Q: The target is an NlpC/P60 phage cell wall peptidase from Sphingomonadales: MRDAIVAEARSWIGTPFHWEASVKGVGCDCKGLVAGVARALGLTEAESVFARATAYHRSIDAAYLRQGLAALFDQAEEARPGDVLLLRVGGKAQHLAILTEPGRMIHTYGKGPKCVVEVPMGAIWCAAIDSSWAWRTHNVD

The starting nanobody, numbered sequentially along its chain, is: EVQLVESGGGVVQPGGSLRLSCVASRIIVSKRLMAWYRQTPGNQRDWLATITPVGRLYYADSVKGRFTVSRDNAKNTVYLQMNSLRPEDTALYYCRDDFREYWGQGTLVTVSS

Computed backbone of the complex, before any changes:
Amino acid sequence: MRDAIVAEARSWIGTPFHWEASVKGVGCDCKGLVAGVARALGLTEAESVFARATAYHRSIDAAYLRQGLAALFDQAEEARPGDVLLLRVGGKAQHLAILTEPGRMIHTYGKGPKCVVEVPMGAIWCAAIDSSWAWRTHNVD
Amino acid sequence: EVQLVESGGGVVQPGGSLRLSCVASRIIVSKRLMAWYRQTPGNQRDWLATITPVGRLYYADSVKGRFTVSRDNAKNTVYLQMNSLRPEDTALYYCRDDFREYWGQGTLVTVSS
């Protein structure tokens, strides 16, 4: 599963940043990227939570992100490829990325690269990790 | 209990082709994240290909363009079509339900002259 998550996340590279969007090649924000990966894997509950629009705020509620992660993901002590990273920005855990390889992540950020990129995690991003989250699957039978 | 039964392995010459089958019981393959892996002696299992419930396909770079994953929902079966086989493709091939981490027993593929 981790390999398919990383492969799907990489297929979003170049998607422009747009608040509350989740359309590959057209627009997404950090949670819309997570929703897009969930959609491609058929993880409908995770897609629903992270695709949800909160359009009137134009900001990401840290409590909302943590609630969605706690409900649908398993918190990991050590991040592995495919895990979702909850990252601090401005002292708040309000940003999401997907780990691809040790020391590399995929994300999109409205105040940084205004599209989906895969970047090395320098000291700043490594220090910003609040928590790491492994994708939970459910038995659909 | 869930069972995944791989078949179609055998001995083939370089440049040849094989089609592996994975017949599932007690799960519905069209609702699962189904994957193929292979293992050589003394090594970990390497991911090869995945088919998702929505029909998305993913391949490892080492097999992209040579291997094709597919499924037949009526037969509850996942396939791996392997073309342009090479000696380094010699391995034990496994089918897996990646949602619940169920493994098959494997089928042996030997590529040799």

A: Every structure and binding outcome here comes from computation, not experiment.

Q: Step one is Lys31Ser/Phe99Ile in the binder. Lys31 in CDR1 grazes target Val140 and Asp141. Phe99 in CDR3 rests against target Met1, Leu43 and Thr137, its backbone hydrogen bonding to Thr137. What happens?

A: The pair is predicted to be very harmful. No reliable binding pose emerges, and the two effects cannot be separated here.

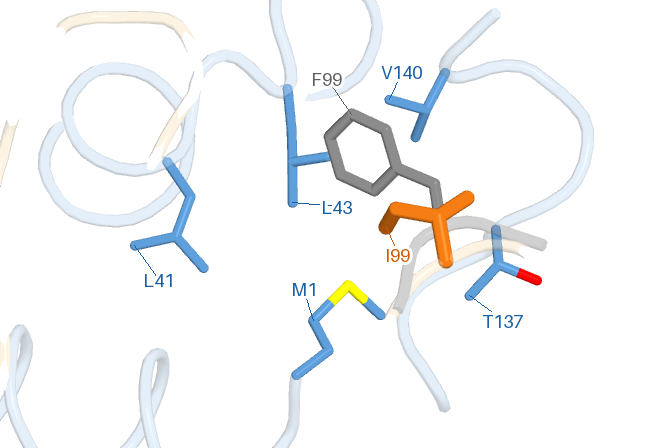
Phe99Ile, old side chain gray and new orange, with target Met1, Leu43 and Thr137 in blue. Each close-up shows one of several predicted models, with close polar atoms joined by dashes; a bond that most other predictions lack is treated as absent in the text.

Q: Step two is Arg26Leu/Asp98Asn. Binder Arg26 in CDR1 has no lasting contact, while Asp98 in CDR3 touches target Met1 and hydrogen bonds to its backbone.

A: This is expected to reduce affinity sharply, and the pose is uncertain. Asp98's charge may suit the target's amino terminus, but either replacement could be responsible.

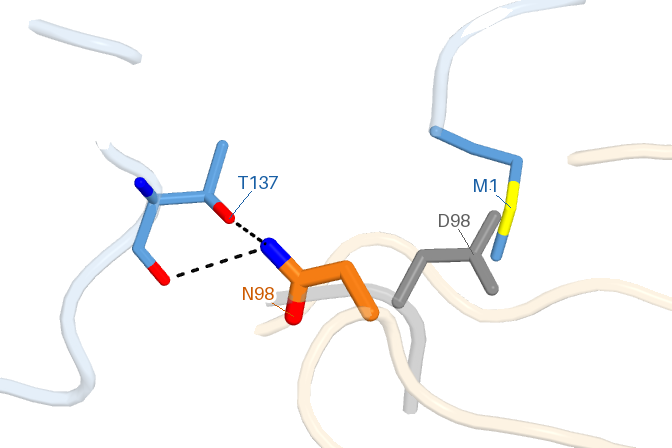
Asp98Asn beside target Met1 and Thr137.

Q: What about Leu33Phe/Tyr58Thr? Binder Leu33 in CDR1 meets target Met1 and Leu41. Tyr58 in CDR2 lies along the target's helical Ala4, Ala7 and Glu8, hydrogen bonding to Glu8.

A: It is far inferior by the score, with no dependable pose. Phenylalanine might crowd its site, or threonine might cover too little helix.

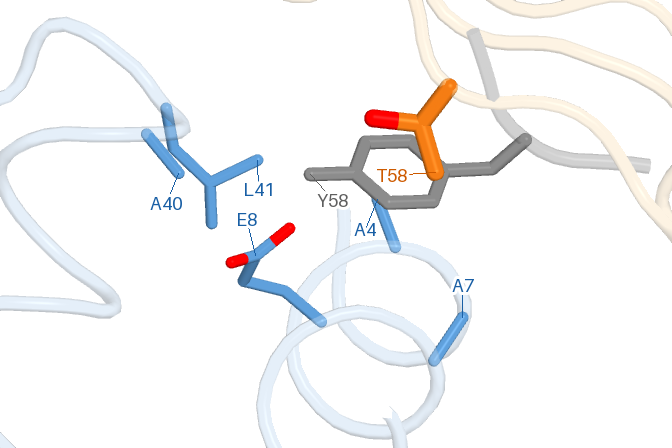
Tyr58Thr near target Ala4, Ala7 and Glu8.

Q: And Phe99Ile alone, replacing the ring against target Met1, Leu43 and Thr137?

A: It is predicted to be harmful, and no trustworthy contacts show why. The loss is milder than in step one, suggesting that Lys31Ser adds a cost there.

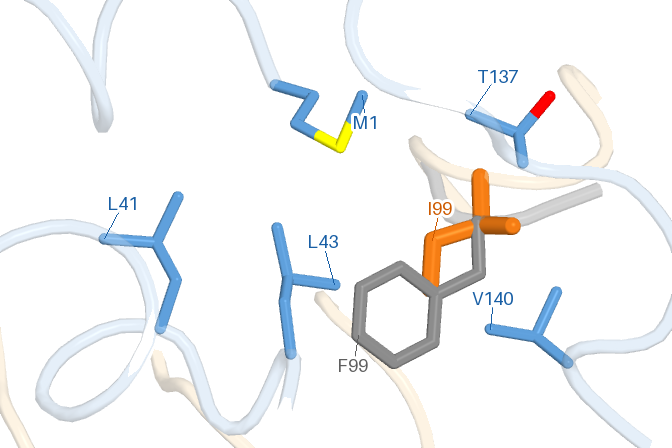
Phe99Ile among target Met1, Leu43 and Thr137.

Q: Step five is Arg32Phe in CDR1, where the arginine forms a salt bridge with target Asp141.

A: The replacement is expected to reduce affinity greatly. The binder finds no convincing placement, plausibly because an uncharged ring cannot pair with aspartate.

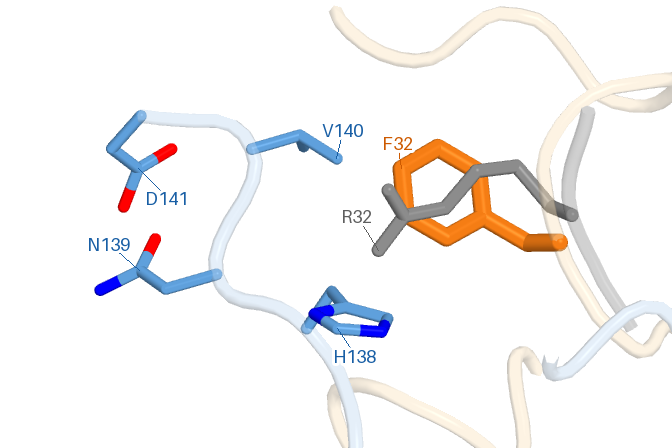
Arg32Phe beside target Val140 and Asp141.

Q: Next comes Pro53Ile/Phe99Arg. Binder Pro53 in CDR2 only brushes target Leu41, and Phe99 sits against target Met1, Leu43 and Thr137.

A: This is predicted to be helpful and becomes the parent, the design that subsequent steps build on. Ile53 touches target Gly42. Arg99 keeps the ring's neighbours, adding a salt bridge to target Glu45 and a hydrogen bond to the target's Arg136 backbone. Binder Glu101 also reaches target Thr137. Arginine's long stem and charged tip seem suited to this mixed surface, though neither replacement is isolated.

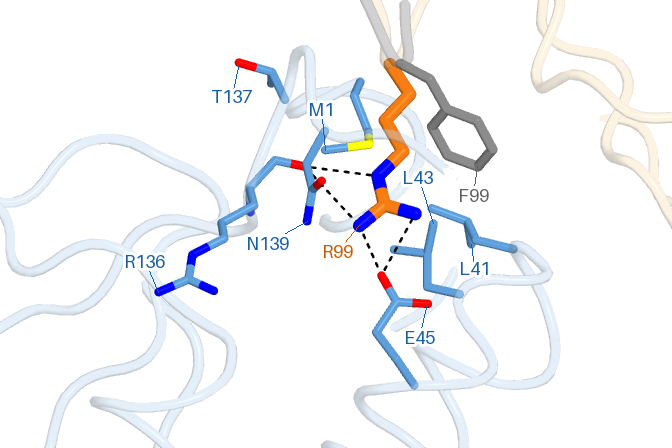
Phe99Arg with target Met1, Leu43, Glu45 and Arg136.

Q: How does Leu33Trp/Arg99Lys fare? Binder Leu33 touches target Met1 and Leu41, and Arg99 bonds with target Glu45 and Arg136.

A: By the score it is far inferior to the parent, and its pose is unresolved. Tryptophan may be too bulky, or lysine may fail to reproduce arginine's hydrogen bonding.

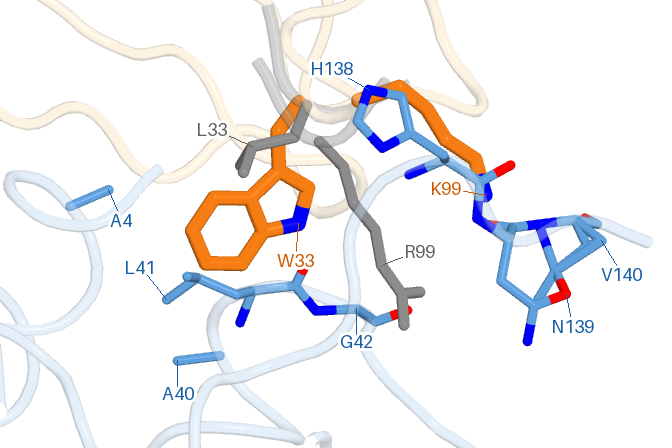
Leu33Trp/Arg99Lys laid onto the parent's pose, near target Ala40, Leu41 and His138.

Q: Step eight, Arg99Asp, reverses the charge that pairs with target Glu45.

A: That is expected to reduce affinity. Asp99 hydrogen bonds to target Thr137 and His138 instead, which apparently does not repay losing the salt bridge and the packing against target Met1 and Leu43.

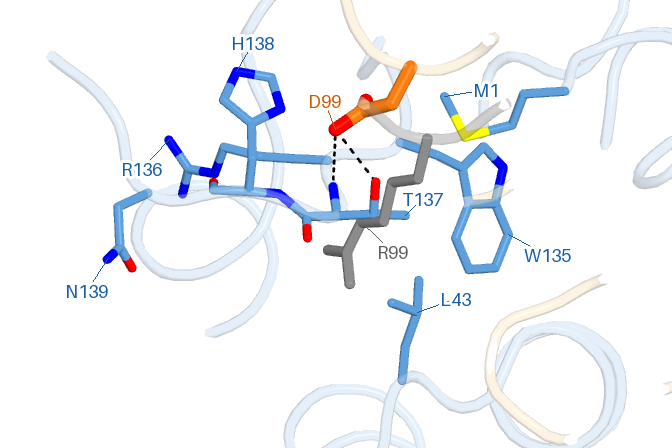
Arg99Asp near target Thr137 and His138.

Q: What of Asp98Trp/Arg99Met? Both binder residues touch target Met1, and they hydrogen bond to the target backbone at Met1 and Arg136, respectively.

A: Together they are predicted to be very harmful. No credible pose results, perhaps because both polar side chains give way to largely nonpolar ones.

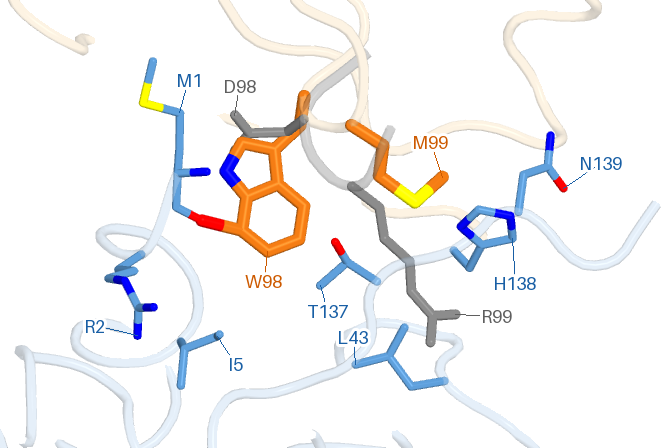
Asp98Trp/Arg99Met with target Met1, Leu43 and Thr137.

Q: Step ten is Ile53Lys. The isoleucine leans on Gly42 in a target loop.

A: Lysine is superior by the score, so this becomes the parent. It only skims Gly42, while binder Asp98 gains a hydrogen bond between its backbone and that of target Met1. Binder Leu33 loses target Leu41, and binder Thr52 loses its bond to target Ala40. These contacts do not clearly explain the gain.

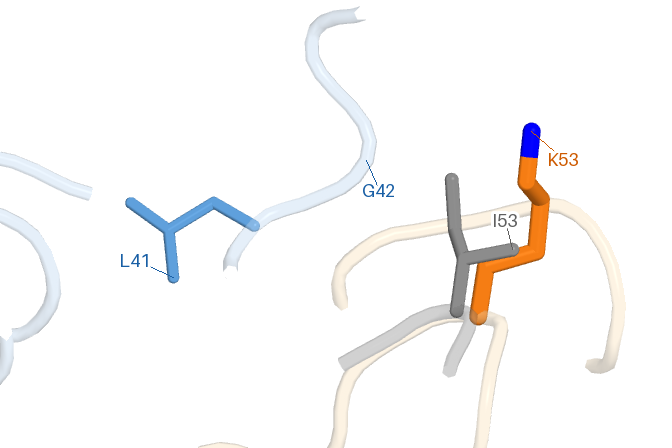
Ile53Lys beside target Leu41 and Gly42.

Q: And Tyr58Ile/Arg99Trp? Binder Tyr58 now touches target Ala7 and Leu41 and bonds to Glu8. Arg99 meets target Met1, Leu43 and Val140, keeping its polar links.

A: The pair is expected to reduce affinity substantially. Ile58 reaches only target Ala7, while Trp99 packs without bonding to target Glu45 or Arg136. Either loss could matter.

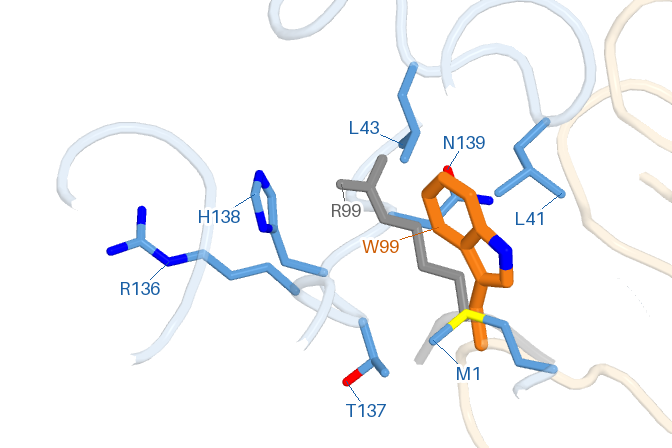
Arg99Trp among target Met1, Leu43, Thr137 and His138.

Q: Step twelve is Arg99Pro, at that same link to target Glu45 and Arg136.

A: Proline is predicted to be very harmful. It touches just target Met1 and Thr137, and binder Asp98, Arg100 and Glu101 all lose interactions, suggesting that its rigid ring disturbs the loop.

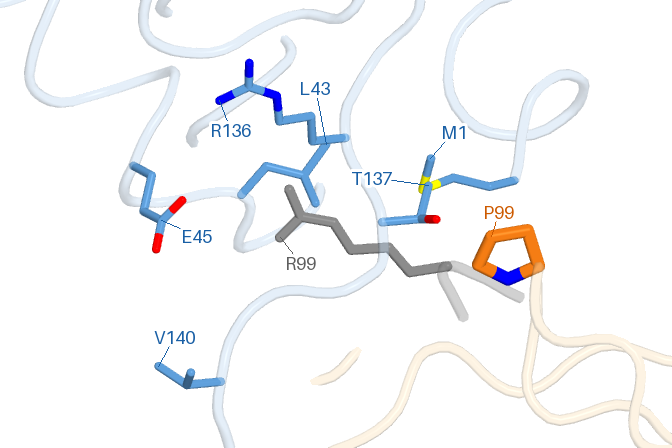
Arg99Pro with target Met1, Glu45 and Thr137.

Q: What about Arg100Tyr in CDR3? This arginine lies against target Val140 and hydrogen bonds to the target's Asp141 backbone.

A: The result is far inferior by the score. Tyr100 settles on target His138, and binder Arg99 loses target Glu45 and Val140. Despite gains elsewhere, the loop's hold on the target's tail probably suffers.

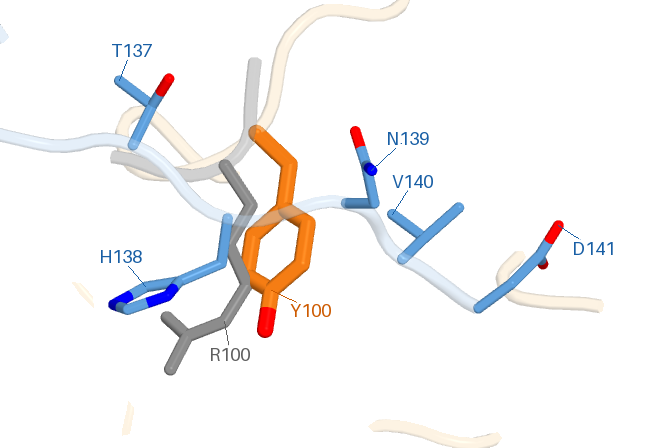
Arg100Tyr near target His138, Val140 and Asp141.

Q: Step fourteen is Leu33Ile/Arg99Phe. Binder Leu33 now touches only target Met1, while Arg99 still bonds with target Glu45 and Arg136.

A: This is expected to reduce affinity severely, leaving no reliable pose. Losing arginine is a likely cause, given the single replacements there.

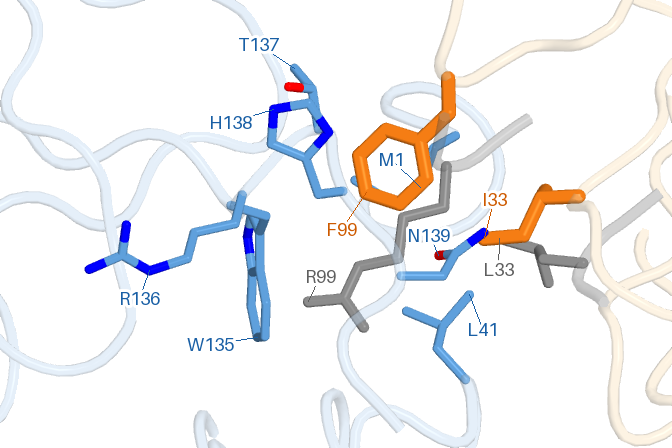
Leu33Ile/Arg99Phe with target Met1, Leu41 and Thr137.

Q: And Leu33Ile/Tyr58Leu? Binder Leu33 contacts target Met1, and Tyr58 contacts target Ala7, Glu8 and Leu41, hydrogen bonding to Glu8.

A: It is expected to enhance affinity and becomes the parent. Ile33 nestles against target Leu41 and Leu43, and Leu58 spans target Ala4, Ala7 and Glu8. Binder Trp47 reaches target Ala7, and binder Thr52 regains its bond to target Ala40. Better nonpolar fit may outweigh the lost tyrosine bond, but the credit belongs to the pair.

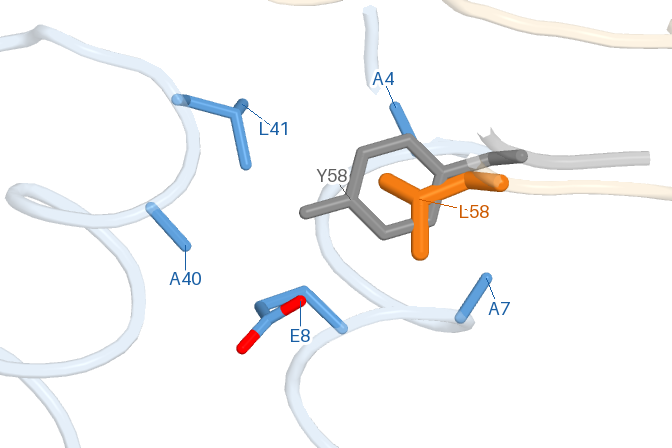
Tyr58Leu along target Ala4, Ala7 and Glu8.

Q: Which design is best overall?

A: That last parent, carrying Leu33Ile/Pro53Lys/Tyr58Leu/Phe99Arg, is far superior to the start by the score and has a confidently predicted interface: EVQLVESGGGVVQPGGSLRLSCVASRIIVSKRIMAWYRQTPGNQRDWLATITKVGRLLYADSVKGRFTVSRDNAKNTVYLQMNSLRPEDTALYYCRDDRREYWGQGTLVTVSS

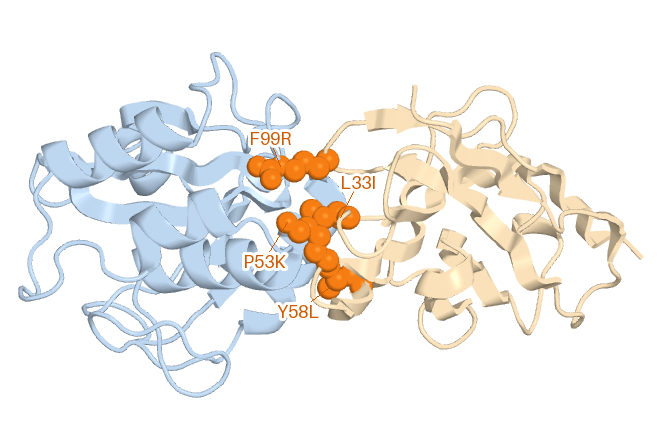
The final complex, target pale blue and binder pale orange, with changed side chains as orange spheres.

Q: What does this target want from a binder?

A: The predictions favor medium aliphatic side chains together at binder positions 33 and 58: isoleucine against target Leu41 and Leu43, and leucine along the helix bearing Ala4 and Ala7. They prefer lysine to isoleucine at 53, for unclear reasons. Binder Trp47, Thr52 and Arg56, which pairs with target Glu8, support the interface but are never varied.

In CDR3, they favor Asp98 at target Met1 and arginines at 99 and 100, which combine packing with hydrogen bonds to the target backbone. The salt bridge to target Glu45 is absent from the final model, so Arg99 probably offers more than charge.

They disfavor aspartate or proline at 99, phenylalanine at 32 and tyrosine at 100. Aromatic rings at 33 also look unfavorable, though that evidence comes only from paired replacements.